Nanobody variants against a bacterial BrnT family toxin

Target, the BrnT family toxin: MAITYDFAKSVKNVDQRGLSFGLVHRFDWDSALILVDNRREYNEARYQALGTIENRLHMLVFTMRGDDIRVISLRKANGREKARYEEARPRID

Starting binder, a nanobody (VHH): EVQLLESGGGLVQPGGSLRLSCAASGFPFRLFFMSWVRQAPGKGPEWVSGIEAFRSTTYYAASVKGRFTISRDNSKNTLYLQMNSLRAEDTAVYYCARSGYATRSPDLEPRGQGTLVTVSS

Modelled complex:
């Protein structure tokens, strides 16, 4: 599974948020909360993932290109998203 | 577009074995926590087993632990349930279900149409 993205968009995201899309290589998928992104009608399915990069919760929007992940956006999670993430996590013993 | 198709159910004697399969399509299967849920006649749904996307950590309800084994093949987008030492109380329709996170919930969506397992002497 490869991580792909538009380099120019990644550079813009660094300028605006300090976050390279390359950070998605370090995303913790096993503990992520993944949802279908239904905010708009898209030409292709989009997904939201709340998950950690280096112990900080992030919101990742992505789509699939074959077996590869195509990054659309990456930002730090806000307070509401952090609360949703903690509420949804299962009890694991 | 999301499709989950269960198969492998049937009639089996107590103590017997069955292997269930679930073919998944329309979503990135390898990124999702996957579960088996069953519903016995006249009962509410019961979560049976779950498996994490990447690390393959497995989880089981107490009623099936030691008898059932969940597995997945991400290259084939397929979820499996190996059921051994079957008992009459295992009689149910078995569904595979997707979740965006690790959970033991019996109320997962989306799920397939199910495959019937009947354990009877």
């Amino acid at each position: 599974m490869a991580i792909t993205y538009d380099f120019a968009k990644s550079v813009k995201n660094v300028d605006q948020r300090g976050l390279s899309f390359g950070l998605v290589h370090r995303f913790d998928w096993d503990s992520a909360l993944i949802l279908v992104d239904n905010r708009r009608e898209y030409n292709e399915a989009r997904y939201q993932a709340l998950g950690t990069i280096e112990n900080r919760l992030h919101m990742l929007v992505f789509t699939m290109r074959g077996d590869d992940i195509r990054v659309i956006s990456l930002r730090k999670a806000n307070g509401r998203e952090k609360a949703r993430y903690e509420e949804a996590r299962p009890r694991i013993d | 577009e999301v499709q989950l198709l269960e198969s492998g159910g049937g009639l089996v004697q107590p103590g017997g074995s069955l292997r269930l399969s679930c073919a998944a399509s329309g979503f990135p299967f390898r990124l999702f926590f996957m579960s088996w849920v069953r519903q016995a006649p006249g009962k509410g749904p019961e979560w049976v087993s779950g498996i994490e996307a990447f690390r393959s950590t497995t989880y089981y309800a107490a009623s099936v632990k030691g008898r059932f084994t969940i597995s997945r093949d991400n290259s084939k987008n397929t979820l499996y349930l190996q059921m051994n030492s079957l008992r009459a109380e295992d009689t149910a329709v078995y569904y595979c279900a997707r979740s965006g996170y690790a959970t033991r919930s019996p109320d997962l969506e989306p799920r397939g149409q199910g495959t019937l397992v009947t354990v009877s002497s």

The site spans target strands carrying Leu33, Ile34, Tyr47, Phe62, Met64 and Ile69, loop residues including Met1, Trp29, Asp30 and Asp67, and the C-terminal stretch from Ala88 to Asp93. Of the nanobody's three binding loops, CDR1 covers the largely hydrophobic strand surface, CDR2 faces target Asp30, and CDR3 lies by target Leu33, Ile34 and Ala88. Residues are numbered sequentially along each chain, not by an antibody scheme.

All outcomes are computed from the interfaces of predicted structures, and nothing is measured. Each step makes one replacement in the running best, which at first is the starting binder.

1. What does R30Y do in CDR1? Prediction: It is deleterious. Binder Arg30 forms a salt bridge with target Asp67, hydrogen bonds to its backbone and rests against target Met1. The tyrosine variant cannot be placed reliably, so its contacts are unknown, but losing the positive partner of an acidic residue is a plausible cost.

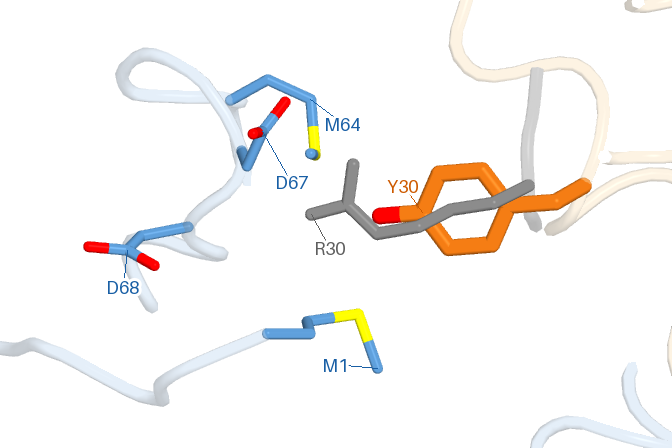
R30Y near target Met1, Met64, Asp67 and Asp68, with the old side chain gray, the new one orange and target residues blue. These views use one predicted model apiece and draw its polar contacts as dashes; some don't hold up in repeat predictions, and the text doesn't count them.

2. How does R104M fare in CDR3? Prediction: It scores below the running best. Binder Arg104 has no consistent target partner in this design, and the methionine variant yields no dependable model of the complex. The contacts do not explain the drop.

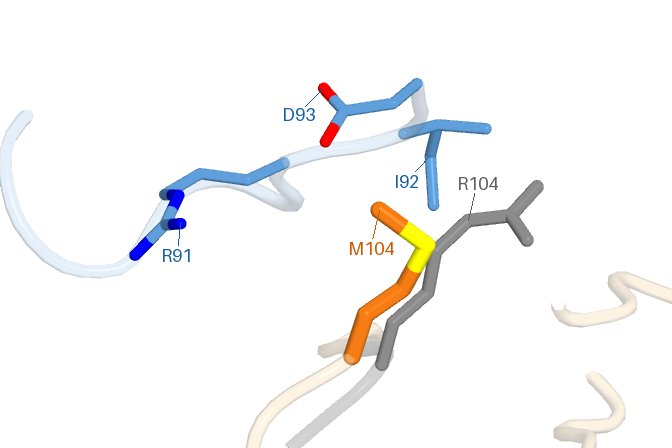
R104M beside target Arg91, Ile92 and Asp93.

3. What follows when R55D reverses a charge in CDR2? Prediction: The calculation disfavors it. Binder Arg55 meets target Asp30 through a salt bridge, a backbone hydrogen bond and packing. The variant's position is uncertain, but an aspartate here would probably turn attraction into repulsion between two carboxylates.

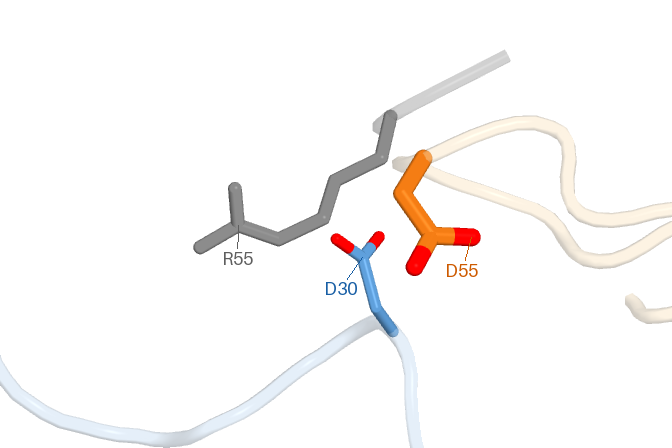
R55D with target Asp30.

4. What about an aromatic ring at the same position, R55Y? Prediction: This is expected to destabilize the complex, and no reliable arrangement emerges. Tyrosine adds no negative charge, yet it cannot form a salt bridge with target Asp30 either. Together, the two replacements suggest that the positive charge of binder Arg55 is itself useful.

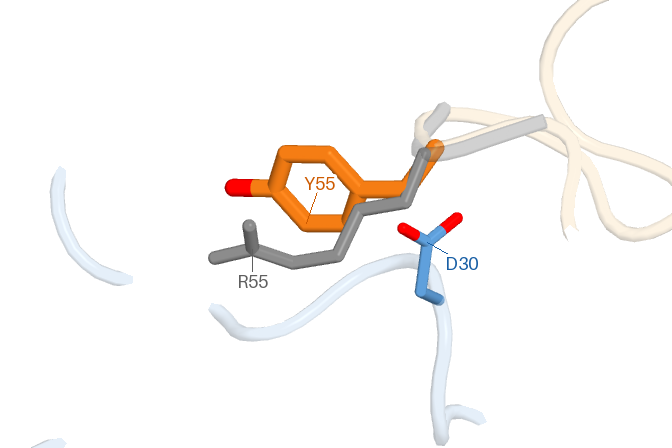
R55Y next to target Asp30.

5. How does P28M affect CDR1? Prediction: It is deleterious. Binder Pro28 lies against target Tyr47 and Met64, while the methionine variant is modelled too uncertainly to assign contacts. Both side chains are nonpolar, so proline's compact shape or its restraint on the backbone may be what methionine lacks.

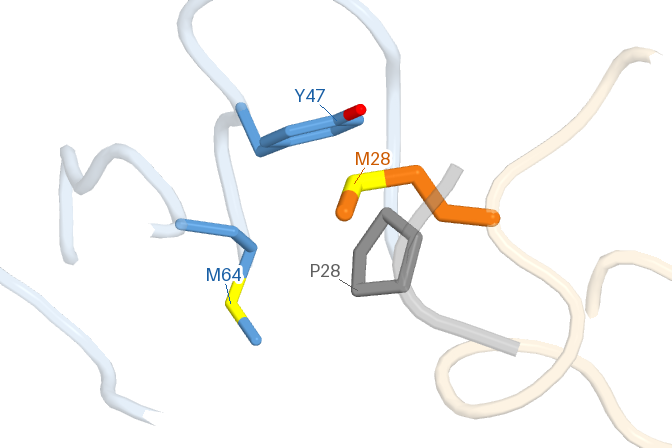
P28M with target Tyr47 and Met64.

6. What comes of A102I in CDR3? Prediction: It scores below the starting binder, which remains the running best. Binder Ala102 only grazes target Pro90 and Ile92. The larger, branched isoleucine may not fit there, although the variant has no trustworthy placement to confirm this.

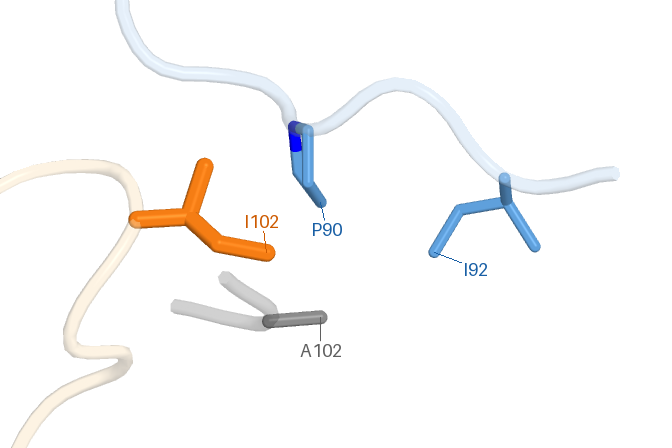
A102I laid onto the earlier design's pose, near target Pro90 and Ile92.

7. What does E52T do in CDR2? Prediction: It is beneficial and becomes the running best. Binder Glu52 holds a negative charge close to target Asp30, whereas Thr52 hydrogen bonds to that residue and packs against it. Binder Arg55 also gains a salt bridge with target Asp28. Trading repulsion for a hydrogen bond likely outweighs two losses: the contact of binder Arg30 with target Met1, and the backbone hydrogen bond between binder Gly100 and target Ile34.

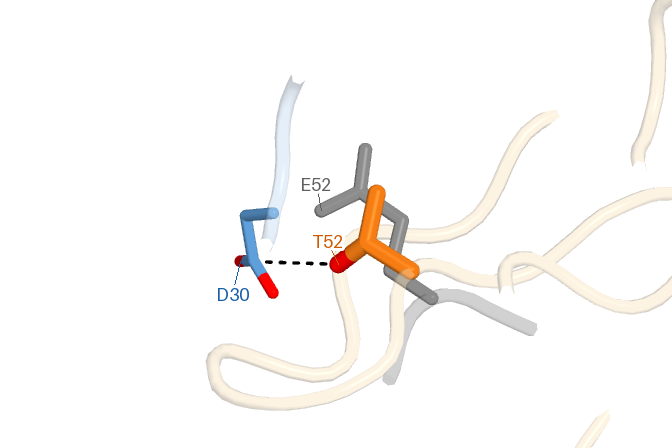
E52T beside target Asp30.

8. With Thr52 in place, how does R104Y fare? Prediction: It is neutral and is not carried forward. Binder Arg104 now sits near the like charge of target Arg91. Tyrosine removes that pairing but finds no lasting contact of its own, which may be why the exchange brings no advantage.

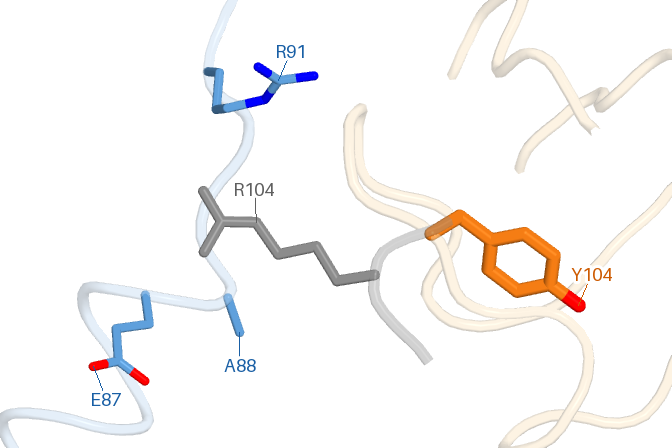
R104Y with target Glu87, Ala88 and Arg91.

9. What is the effect of F32N in CDR1? Prediction: It is strongly deleterious. The ring of binder Phe32 packs against target Ile34 and Tyr47, and with asparagine the complex has no convincing model. A small polar amide is presumably a poor substitute for a broad nonpolar face on these strand residues.

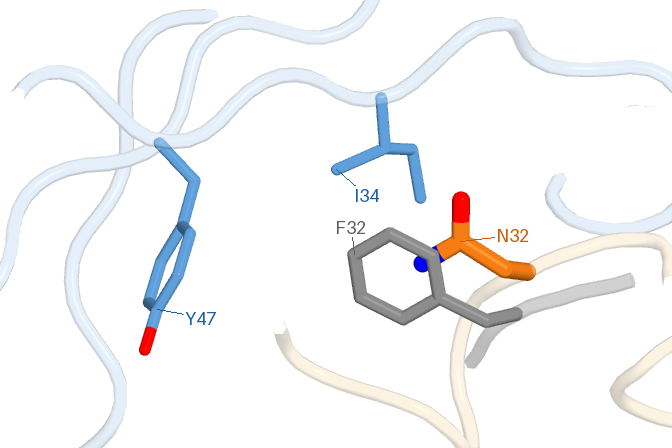
F32N near target Ile34 and Tyr47.

10. How does T52Y compare in CDR2? Prediction: It is disfavored, so threonine stays. Binder Tyr52 still touches target Asp30 but lacks the hydrogen bond made by Thr52, and binder Arg55 loses its salt bridge with target Asp28. Both side chains carry a hydroxyl, but the shorter one seems to put it at a suitable distance.

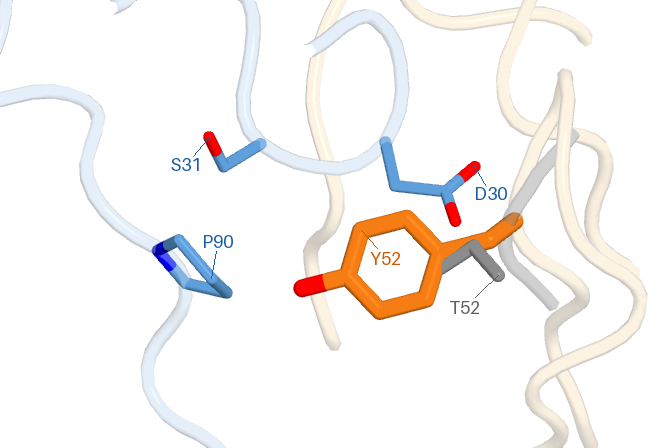
T52Y with target Asp30, Ser31 and Pro90.

11. What happens with P28T in CDR1? Prediction: It scores about level with the running best, which keeps proline. Binder Thr28 retains the contact with target Met64 and hydrogen bonds to target Tyr47 in place of packing on it. The binder shifts: its Leu31 leaves target Met1 and reaches target Tyr47 and Met64, and its Gly100 regains the backbone bond to target Ile34. Set beside P28M, this suggests that compactness matters more than proline itself.

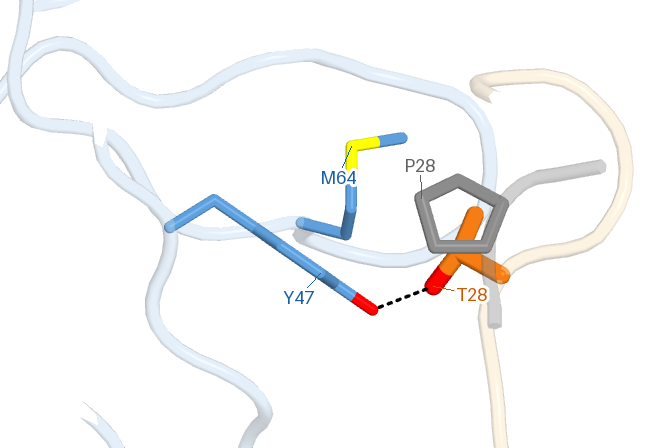
P28T beside target Tyr47 and Met64.

12. What does A53Y bring to CDR2? Prediction: It is deleterious. Binder Tyr53 keeps alanine's backbone hydrogen bond to target Asp30 and adds contact with target Met1. As the binder shifts, its Gly100 bonds to target Ile34 and its Arg104 meets target Ile92, but its Phe54 leaves target Met1 and its Arg55 parts from target Asp28. The large ring may gain its contact at the expense of its neighbors.

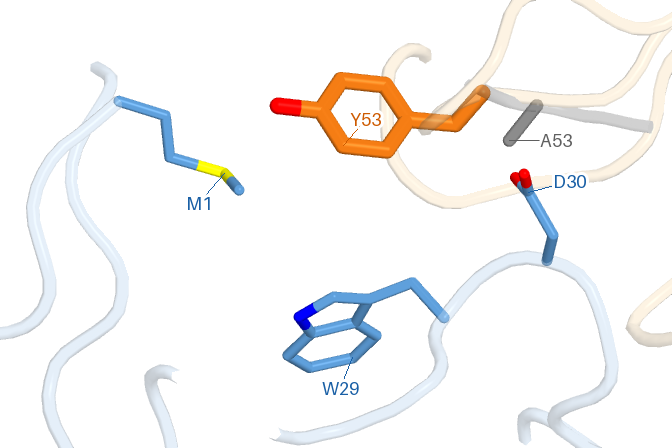
A53Y with target Met1, Trp29 and Asp30.

13. How does Y101V fare in CDR3? Prediction: It is expected to stabilize the complex and joins E52T in the running best. Binder Tyr101 rests on target Ala88, while Val101 packs against target Leu33 and Pro90. The binder moves, bringing its Phe33 onto target Ile92, returning its Arg30 to target Met1 and restoring the backbone bond from its Gly100 to target Ile34. The smaller hydrophobic residue may let the loops settle more snugly.

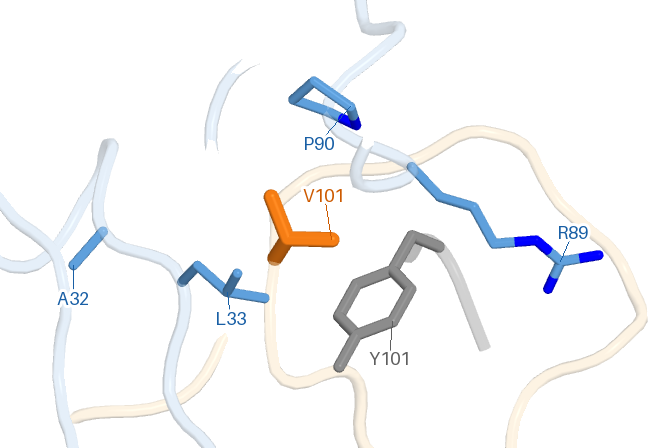
Y101V with the old binder laid onto the new pose, near target Ala32, Leu33, Arg89 and Pro90.

14. What results from A53P in CDR2? Prediction: The calculation favors it, and it is carried forward with E52T and Y101V. Binder Ala53 makes a backbone hydrogen bond to target Asp30; Pro53 gives this up and packs against target Trp29 and Asp30. Its small ring plausibly adds nonpolar contact and stiffens the loop without tyrosine's bulk.

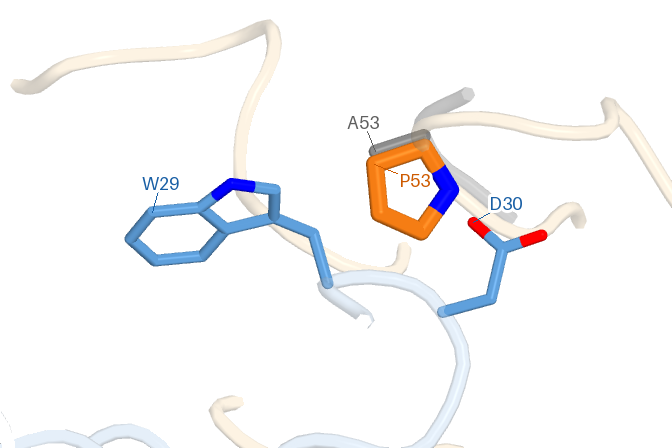
A53P next to target Trp29 and Asp30.

15. What does F54R do one position further along? Prediction: It scores far below the running best. Binder Arg54 keeps phenylalanine's backbone hydrogen bond to target Asp30 and packs there, but forms no salt bridge. Binder Ser56 gains a hydrogen bond to the same aspartate. However, binder Pro53 loses target Trp29, and binder Arg55 loses both its salt bridge with target Asp28 and its backbone bond to target Asp30. Despite the acidic surroundings, a second arginine appears to unsettle the loop.

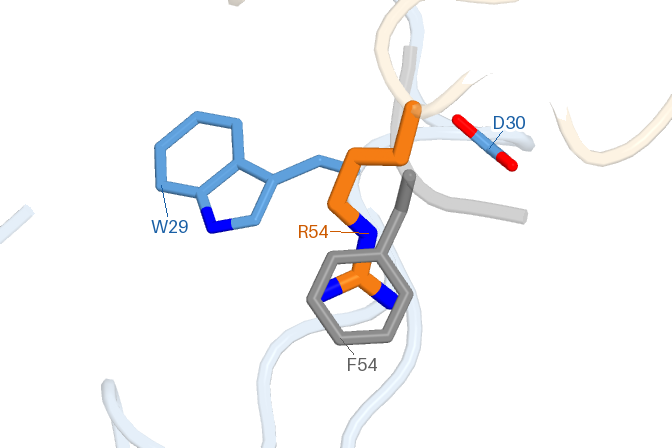
F54R with target Trp29 and Asp30.

16. How does F33L affect CDR1? Prediction: It destabilizes the modelled complex. Binder Phe33 lies against target Ile92, whereas leucine holds no regular contact, perhaps because its reach is shorter. Two CDR3 hydrogen bonds also disappear, from binder Gly100 and Arg104 to the backbones of target Ile34 and Ile92, respectively.

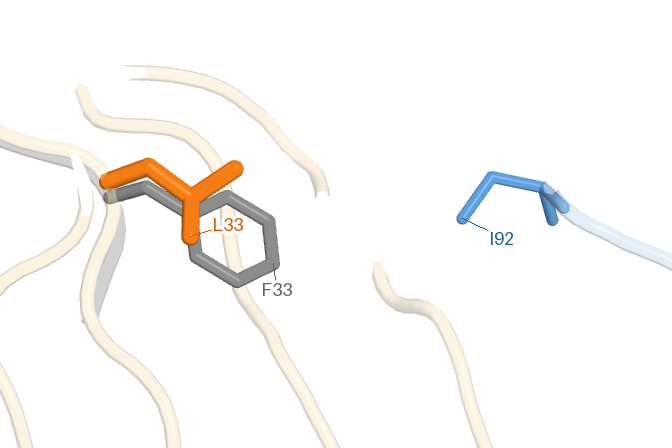
F33L beside target Ile92.

17. What about P53L in CDR2? Prediction: It is strongly disfavored. Binder Pro53 fits against target Trp29 and Asp30, but the leucine variant cannot be positioned with confidence. Since tyrosine also fares poorly here, the position seems to need a small residue, with hydrophobicity alone being insufficient.

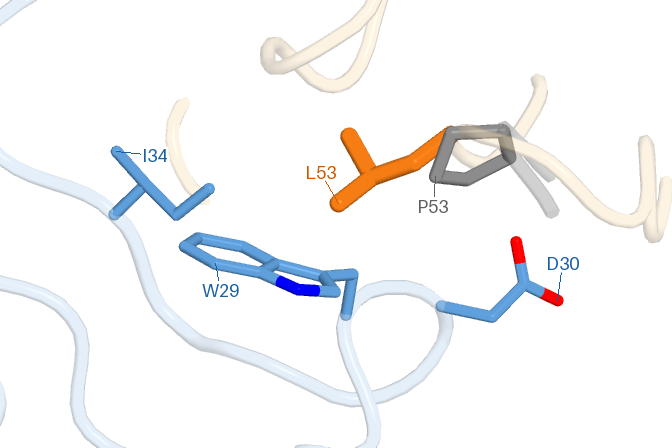
P53L near target Trp29, Asp30 and Ile34.

18. What is the effect of F54S in CDR2? Prediction: It is neutral, and the running best keeps Phe54. Binder Ser54 retains the backbone bond to target Asp30, and both it and binder Ser56 add hydrogen bonds there. These may offset the loss of hydrogen bonds from binder Thr52 and Arg55 to that aspartate, and of the salt bridge with target Asp28. F54R costs binder Arg55 the same contacts, so those losses alone are unlikely to explain its large drop.

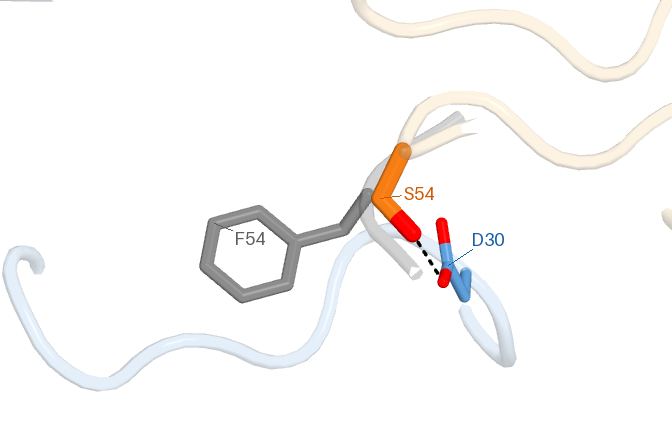
F54S with target Asp30.

19. How does R104M fare in the present running best? Prediction: It is strongly deleterious. Binder Arg104 now packs against target Ile92 and hydrogen bonds to its backbone, and methionine preserves only the packing. Binder Val101 gains contact with target Ala88, but binder Phe33 leaves target Ile92 and binder Pro53 leaves target Trp29. The hydrogen bond may help hold the target's tail in this design, though it cannot account for step 2, where it is absent.

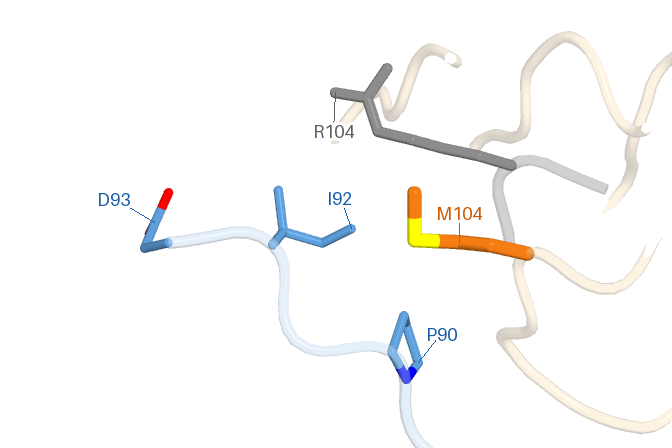
R104M near target Pro90, Ile92 and Asp93.

The best design overall is E52T+A53P+Y101V: EVQLLESGGGLVQPGGSLRLSCAASGFPFRLFFMSWVRQAPGKGPEWVSGITPFRSTTYYAASVKGRFTISRDNSKNTLYLQMNSLRAEDTAVYYCARSGVATRSPDLEPRGQGTLVTVSS

It scores far above the starting binder, and its interface is predicted with moderate confidence.

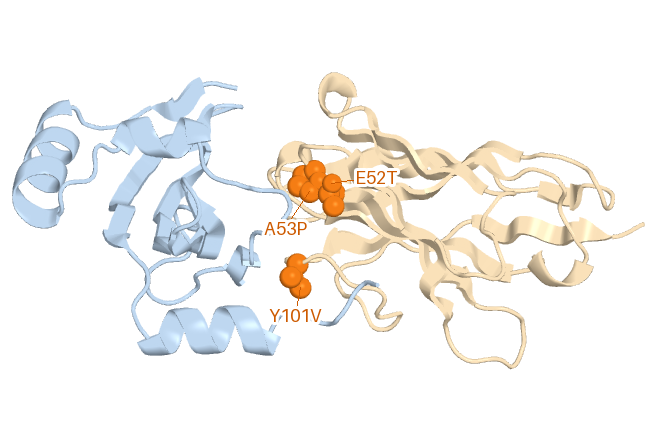
The whole final complex, with the target pale blue, the binder pale orange and side chains that differ from the start as orange spheres.

What does this target want from a binder? In CDR1, the predictions favor nonpolar cover for the target's strands: binder Phe32 on target Ile34 and Tyr47, and a compact proline or threonine at position 28. Binder Leu31 touches target Met1, Trp29, Phe62 and Ile69, though no step tests it. Binder Arg30 supplies a positive partner for target Asp67.

Around target Asp28, Trp29 and Asp30, they favor a CDR2 with a short hydrogen bond donor at 52, proline at 53 and arginine at 55, while 54 accepts phenylalanine or serine. Toward the target's tail, they favor a small hydrophobic valine at binder position 101, with binder Phe33 and Arg104 meeting target Ile92.

The predictions argue against acidic binder residues facing target Asp30, bulky side chains at 28, 52, 53 or 102, arginine at 54 and methionine at 104. They also disfavor giving up the binder's positive charges at 30 and 55 or its aromatic rings at 32 and 33.